Biochemist: The target is a GNAT acetyltransferase domain-containing protein from Roseobacteraceae: MTFHASRFAAVQTAPFQQHPAYGATLTHLGRPPLRIFLGPSGGEVQVLRRRFGPFAKVALVSRADVSRSDLRRLRAACDCRLFLINAETPGTAPGLRLRTAAHVAELSLDGTAADLRARMAQKWRNRLNRASDAGLRVASVGLPADPGHWLLRVDQAQQVVKRYRGYPPLFTAAFAAANRGQARIFEARHQGAPVAALLFLCHGAVATYHIGWSGPEGRARAAHHLLLWRAMIDLAARGITRLDLGMVDTVTAPGLARFKLGSGARCRALGGTWLARA

The starting design is a 71-residue minibinder: SEEEKFEYYLDLLKKAKTKEQKKKAYLQLFILYFYPEDEEVRKKIKKFIKENRKNPEFDEISIELIKELEE

What does the site look like?

Structural biologist: The target's strands present hydrophobic residues, including Phe52, Leu60, Leu82, Leu96, Leu98 and Leu275, among arginines such as Arg50, Arg99 and Arg277. Tyr22 on a helix and Arg31, Arg165 and Tyr167 in loops lie alongside. The binder engages mainly through helices 2, 3 and 4. All structures and binding changes here come from computation, not measurement.

Biochemist: Taking each variant against the parent sequence, the best so far, what does the binder mutation E70Q do?

Structural biologist: It is predicted to impair binding. Like Glu70 in helix 4, glutamine packs on the target's Leu60 and hydrogen-bonds to its Ser62 and, through the backbone, Tyr22. Elsewhere, binder Phe58 loses touch with target Leu98. The negative charge may matter on this arginine-rich surface, though the contacts don't establish that.

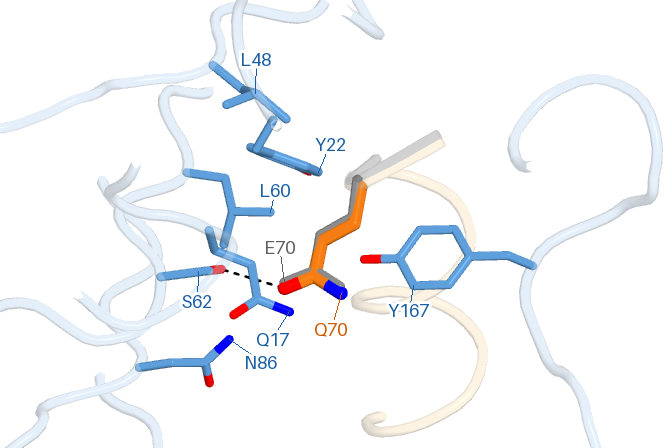
E70Q near target Tyr22, Leu60 and Ser62, with the old side chain gray, the new one orange and target residues blue. Each close-up shows one of several predicted models, with close polar atoms joined by dashes; a bond that most other predictions lack is treated as absent in the text.

Biochemist: What about K67R with E70W?

Structural biologist: That variant is predicted to bind much more weakly. Lys67 rests against target Arg165 in the parent, but no reliable binding arrangement emerges for the variant. A bulky ring may suit Glu70's polar partners poorly, although either mutation could be responsible.

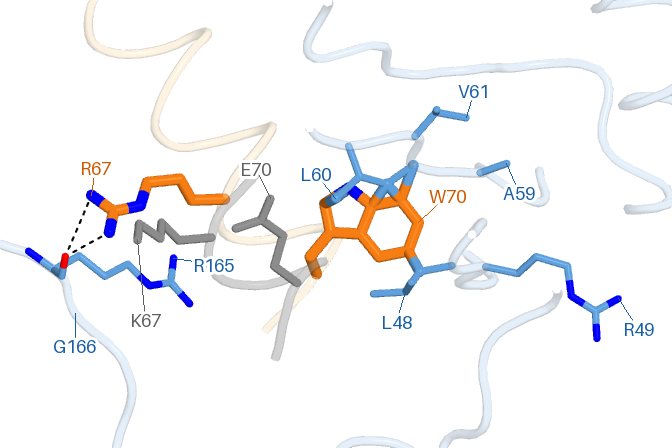
E70W and K67R, with target Leu48, Leu60 and Arg165.

Biochemist: And F58W with E70L?

Structural biologist: Predicted binding is greatly impaired, and the binder's placement is again uncertain. Tryptophan enlarges the helix 4 ring that meets target Leu98, while leucine's side chain cannot hydrogen-bond as Glu70's does. Their effects can't be separated.

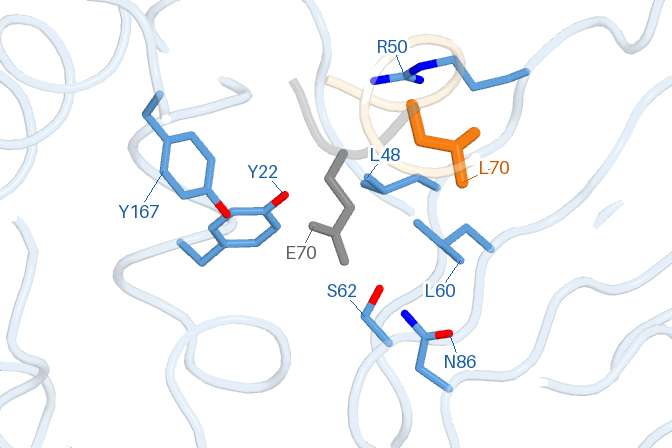
E70L, with target Tyr22, Leu60 and Ser62.

Biochemist: How does E70L fare with P36K?

Structural biologist: The pair is predicted to bind far more weakly, with no dependable model of the complex. Pro36, in a loop, only grazes target Arg277, and lysine would bring a like charge nearby. Still, the recurring loss of Glu70 makes that the likelier cause.

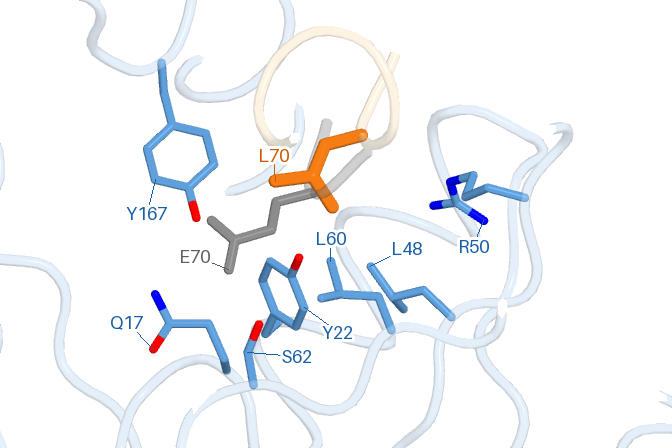
E70L laid onto the earlier design's pose, with target Tyr22, Leu60 and Ser62.

Biochemist: What happens with I31V and E71A?

Structural biologist: Predicted binding is essentially unchanged. Valine in helix 2 covers target Phe52 and Ala56 as isoleucine does. At the binder's C-terminus, alanine gives up Glu71's salt bridge to Arg165 and packing on Pro168, but touches Tyr167 and keeps the backbone hydrogen bond to the target's Arg31. That salt bridge seems dispensable. The starting design remains the parent.

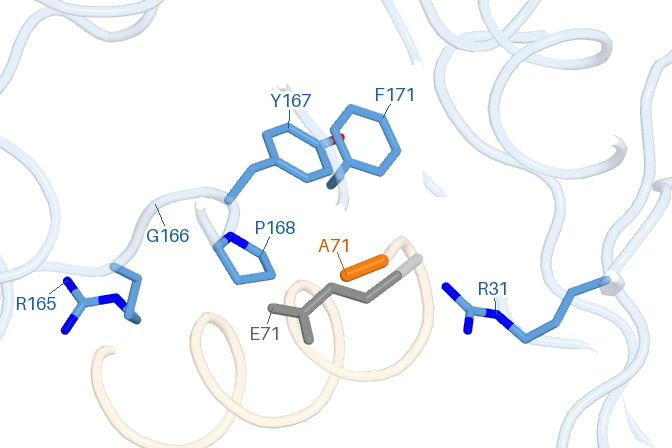
E71A, with target Arg31, Arg165, Tyr167 and Pro168.

Biochemist: And S62I in the binder?

Structural biologist: This is predicted to improve binding. Both side chains lie against target Leu98 and Arg99, but isoleucine offers more nonpolar surface, which plausibly suits the leucine and the arginine's hydrocarbon stem. Further along helix 4, Asp59 gains packing on target Arg99, Ile66 shifts from Leu60 to Leu84, and Glu70 adds a hydrogen bond to Tyr167. This variant becomes the parent sequence.

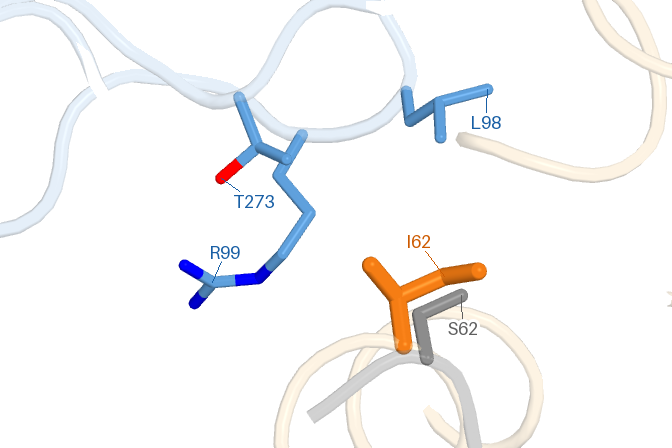
S62I, with target Leu98, Arg99 and Thr273.

Biochemist: What does L65K do?

Structural biologist: The variant is predicted to bind more weakly. Lysine still reaches target Phe52 from helix 4, as Leu65 does, but binder Asp59 loses its packing on Arg99. A positive charge is probably a poor substitute for leucine beside that aromatic ring.

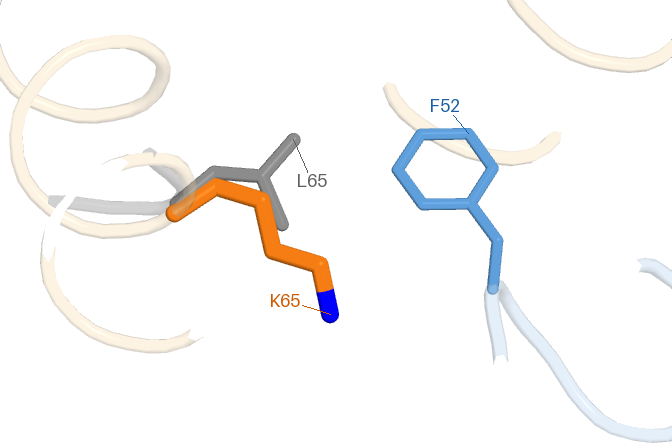
L65K, with target Phe52.

Biochemist: How about K46Q with E70W?

Structural biologist: Together they are predicted to impair binding severely. Glutamine in helix 3 preserves Lys46's contact with target Leu96. Tryptophan packs on target Leu60 and Tyr167 but loses Glu70's hydrogen bonds to Tyr22, Ser62 and Tyr167. That points toward position 70, without isolating it.

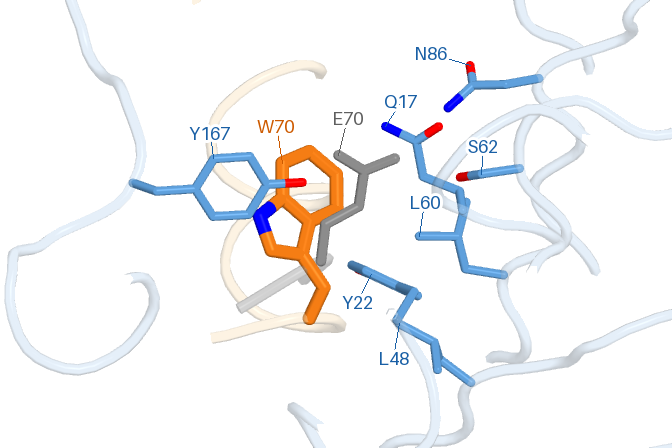
E70W, with target Tyr22, Leu60, Ser62 and Tyr167.

Biochemist: And K67S with L69F?

Structural biologist: This variant is predicted to bind more tightly. Leu69 in helix 4 packs on the target's Arg50 and Val58. Phenylalanine loses the backbone hydrogen bond to Arg50 but extends the packing to Leu48, Arg49, Phe52, Ala59, Leu60 and Leu84. Ser67 hydrogen-bonds to target Arg165, whose backbone Lys67 bonds to, and removes a positive charge beside it. The ring's fuller fit is a plausible explanation, but neither mutation appears alone. Both are carried forward.

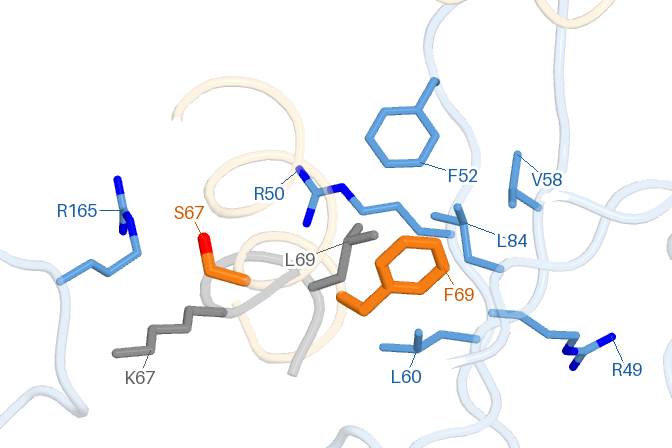
L69F and K67S, with target Arg50, Phe52, Val58, Leu60, Leu84 and Arg165.

Biochemist: What comes of I62A with E64S?

Structural biologist: The combination is predicted to impair binding. Ile62 now packs on target Arg99; alanine touches both Arg99 and Leu98, but has much less surface to bury. Position 64, also in helix 4, only brushes target Arg165 with either side chain, so I suspect the alanine.

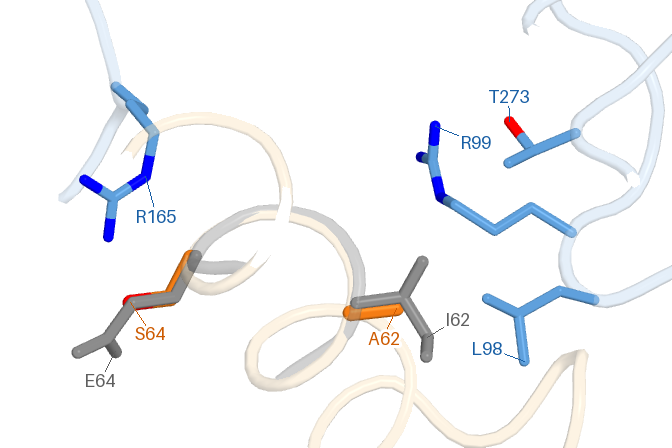
I62A and E64S, with target Leu98, Arg99 and Arg165.

Biochemist: And E64S alone?

Structural biologist: It is predicted to bind about as well as the parent, which stays. Serine, like glutamate, hardly meets target Arg165, and binder Gln28 picks up a contact with Phe55. This suggests that I62A causes the previous loss.

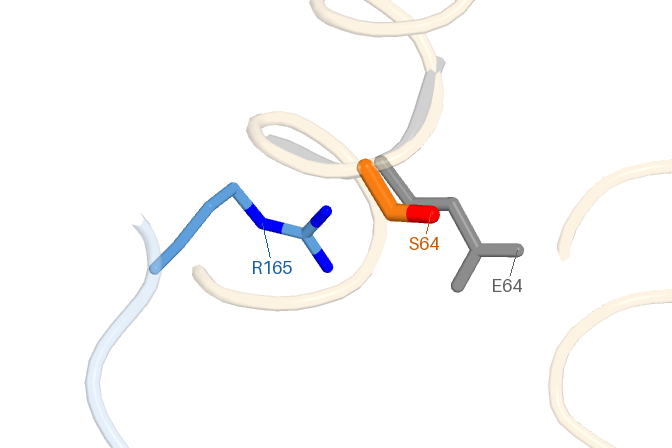
E64S, with target Arg165.

Biochemist: What about F34V with Y35F?

Structural biologist: They are predicted to improve binding. At the end of helix 2, valine keeps Phe34's contacts with target Leu82, Leu275 and Arg277, drops Ala276, and regains a backbone hydrogen bond to Arg277 seen in the starting design. In the adjoining loop, Phe35 packs on Arg277 as Tyr35 does, and adds Arg81. The smaller valine may let the backbone settle closer, though the credit can't be divided. Both join the parent sequence.

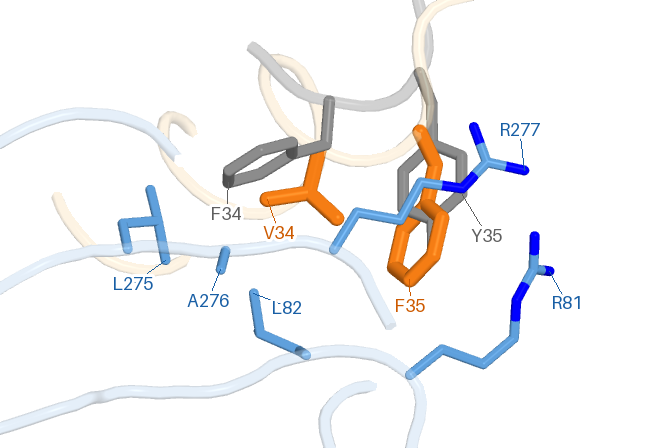
F34V and Y35F, with target Arg81, Leu82, Leu275 and Arg277.

Biochemist: What does E64A do?

Structural biologist: Predicted binding stays about level. Glu64 has no persistent target contact in this parent, and alanine just skims Arg165, consistent with a peripheral position. Binder Glu68 gains a salt bridge to target Arg50, without evident benefit. The mutation isn't kept.

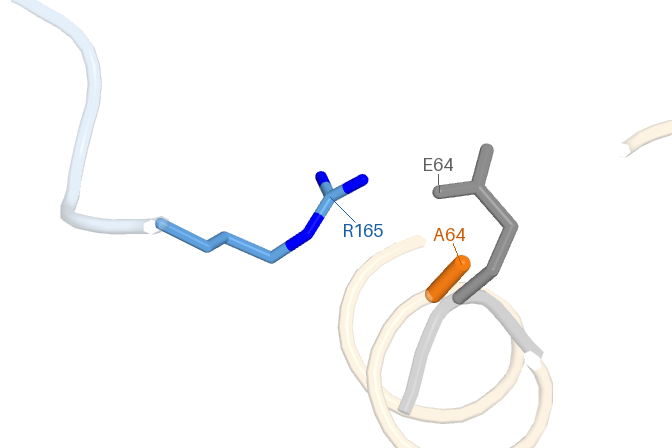
E64A, with target Arg165.

Biochemist: And Q28L?

Structural biologist: It makes no appreciable difference to predicted binding. Gln28 in helix 2 has no lasting partner here, whereas leucine packs on target Phe55. That contact may be too exposed to add much, and the parent stands.

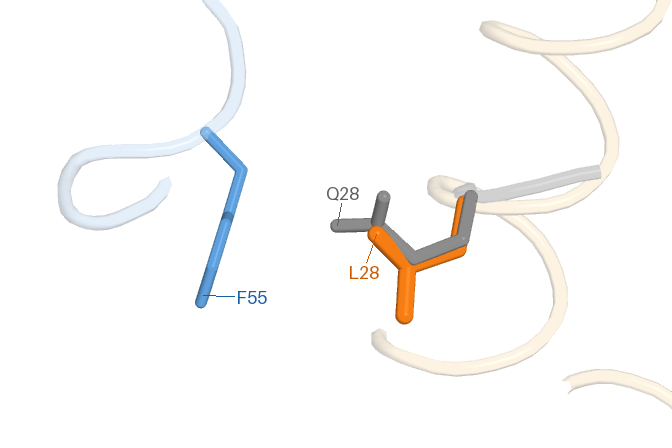
Q28L, with target Phe55.

Biochemist: How does E68S fare?

Structural biologist: The variant is predicted to bind much like the parent and isn't adopted. Serine in helix 4 loses Glu68's packing on target Arg50, but retains the backbone hydrogen bond to it and the contact with Phe52. The long acidic side chain appears optional.

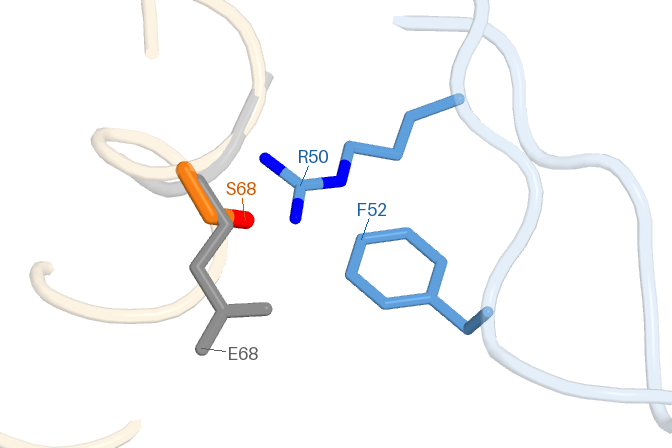
E68S, with target Arg50 and Phe52.

Biochemist: And E68S with E71Q?

Structural biologist: Again, predicted binding is about the same. Ser68 behaves as before, and Gln71 keeps Glu71's backbone hydrogen bond to target Arg31. Main-chain bonding probably explains why both positions can shed their side-chain charges. Neither mutation is kept.

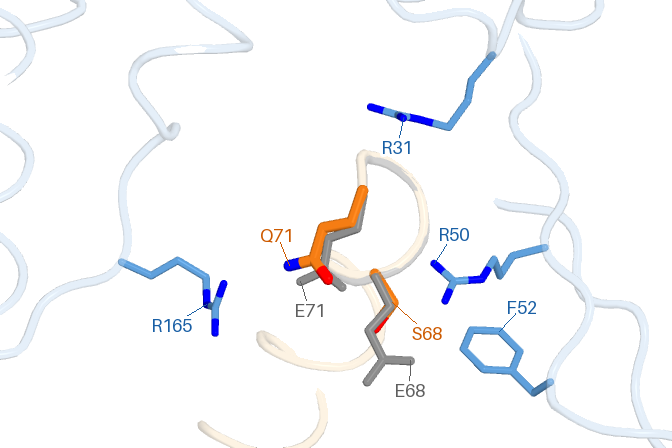
E68S and E71Q, with target Arg31, Arg50, Phe52 and Arg165.

Biochemist: Which design comes out best overall?

Structural biologist: The one carrying F34V, Y35F, S62I, K67S and L69F. It is predicted to bind far more tightly than the starting design, with a confidently modelled interface. Its sequence is: SEEEKFEYYLDLLKKAKTKEQKKKAYLQLFILYVFPEDEEVRKKIKKFIKENRKNPEFDEIIIELISEFEE

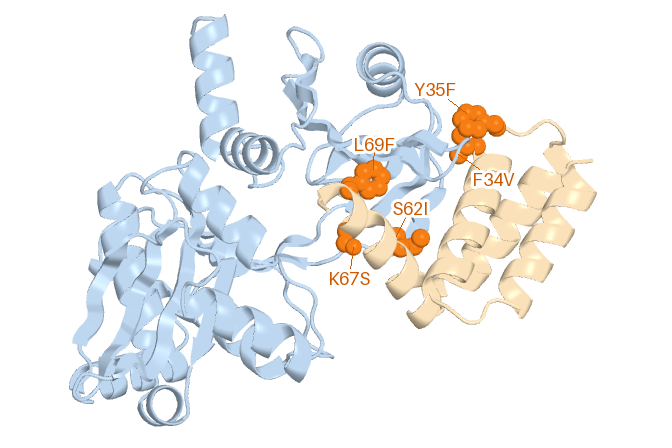
The final complex, with the target pale blue, the binder pale orange and side chains that differ from the start as orange spheres.

Biochemist: So what does this target want from a binder?

Structural biologist: The predictions favor nonpolar packing along helix 4: isoleucine at 62 against target Arg99, leucine at 65 against Phe52, and phenylalanine at 69 among Leu48, Val58, Leu60 and Leu84, the last paired with serine at 67. They favor glutamate at 70, finally hydrogen-bonded to target Tyr22 and Tyr167, and the Val34 and Phe35 pair beside Leu82, Arg81 and Arg277.

Binder Phe30 and Phe58 also cover target Leu98, Tyr33 and Ile49 cover Leu96, and Asp59 forms a salt bridge with Arg99, though none is varied alone. Positions 28, 31, 64, 68 and 71 tolerate the substitutions tried. The predictions argue against a small side chain at 62, lysine at 65 and replacing Glu70, where even glutamine falls short and every variant carrying leucine or tryptophan fares much worse.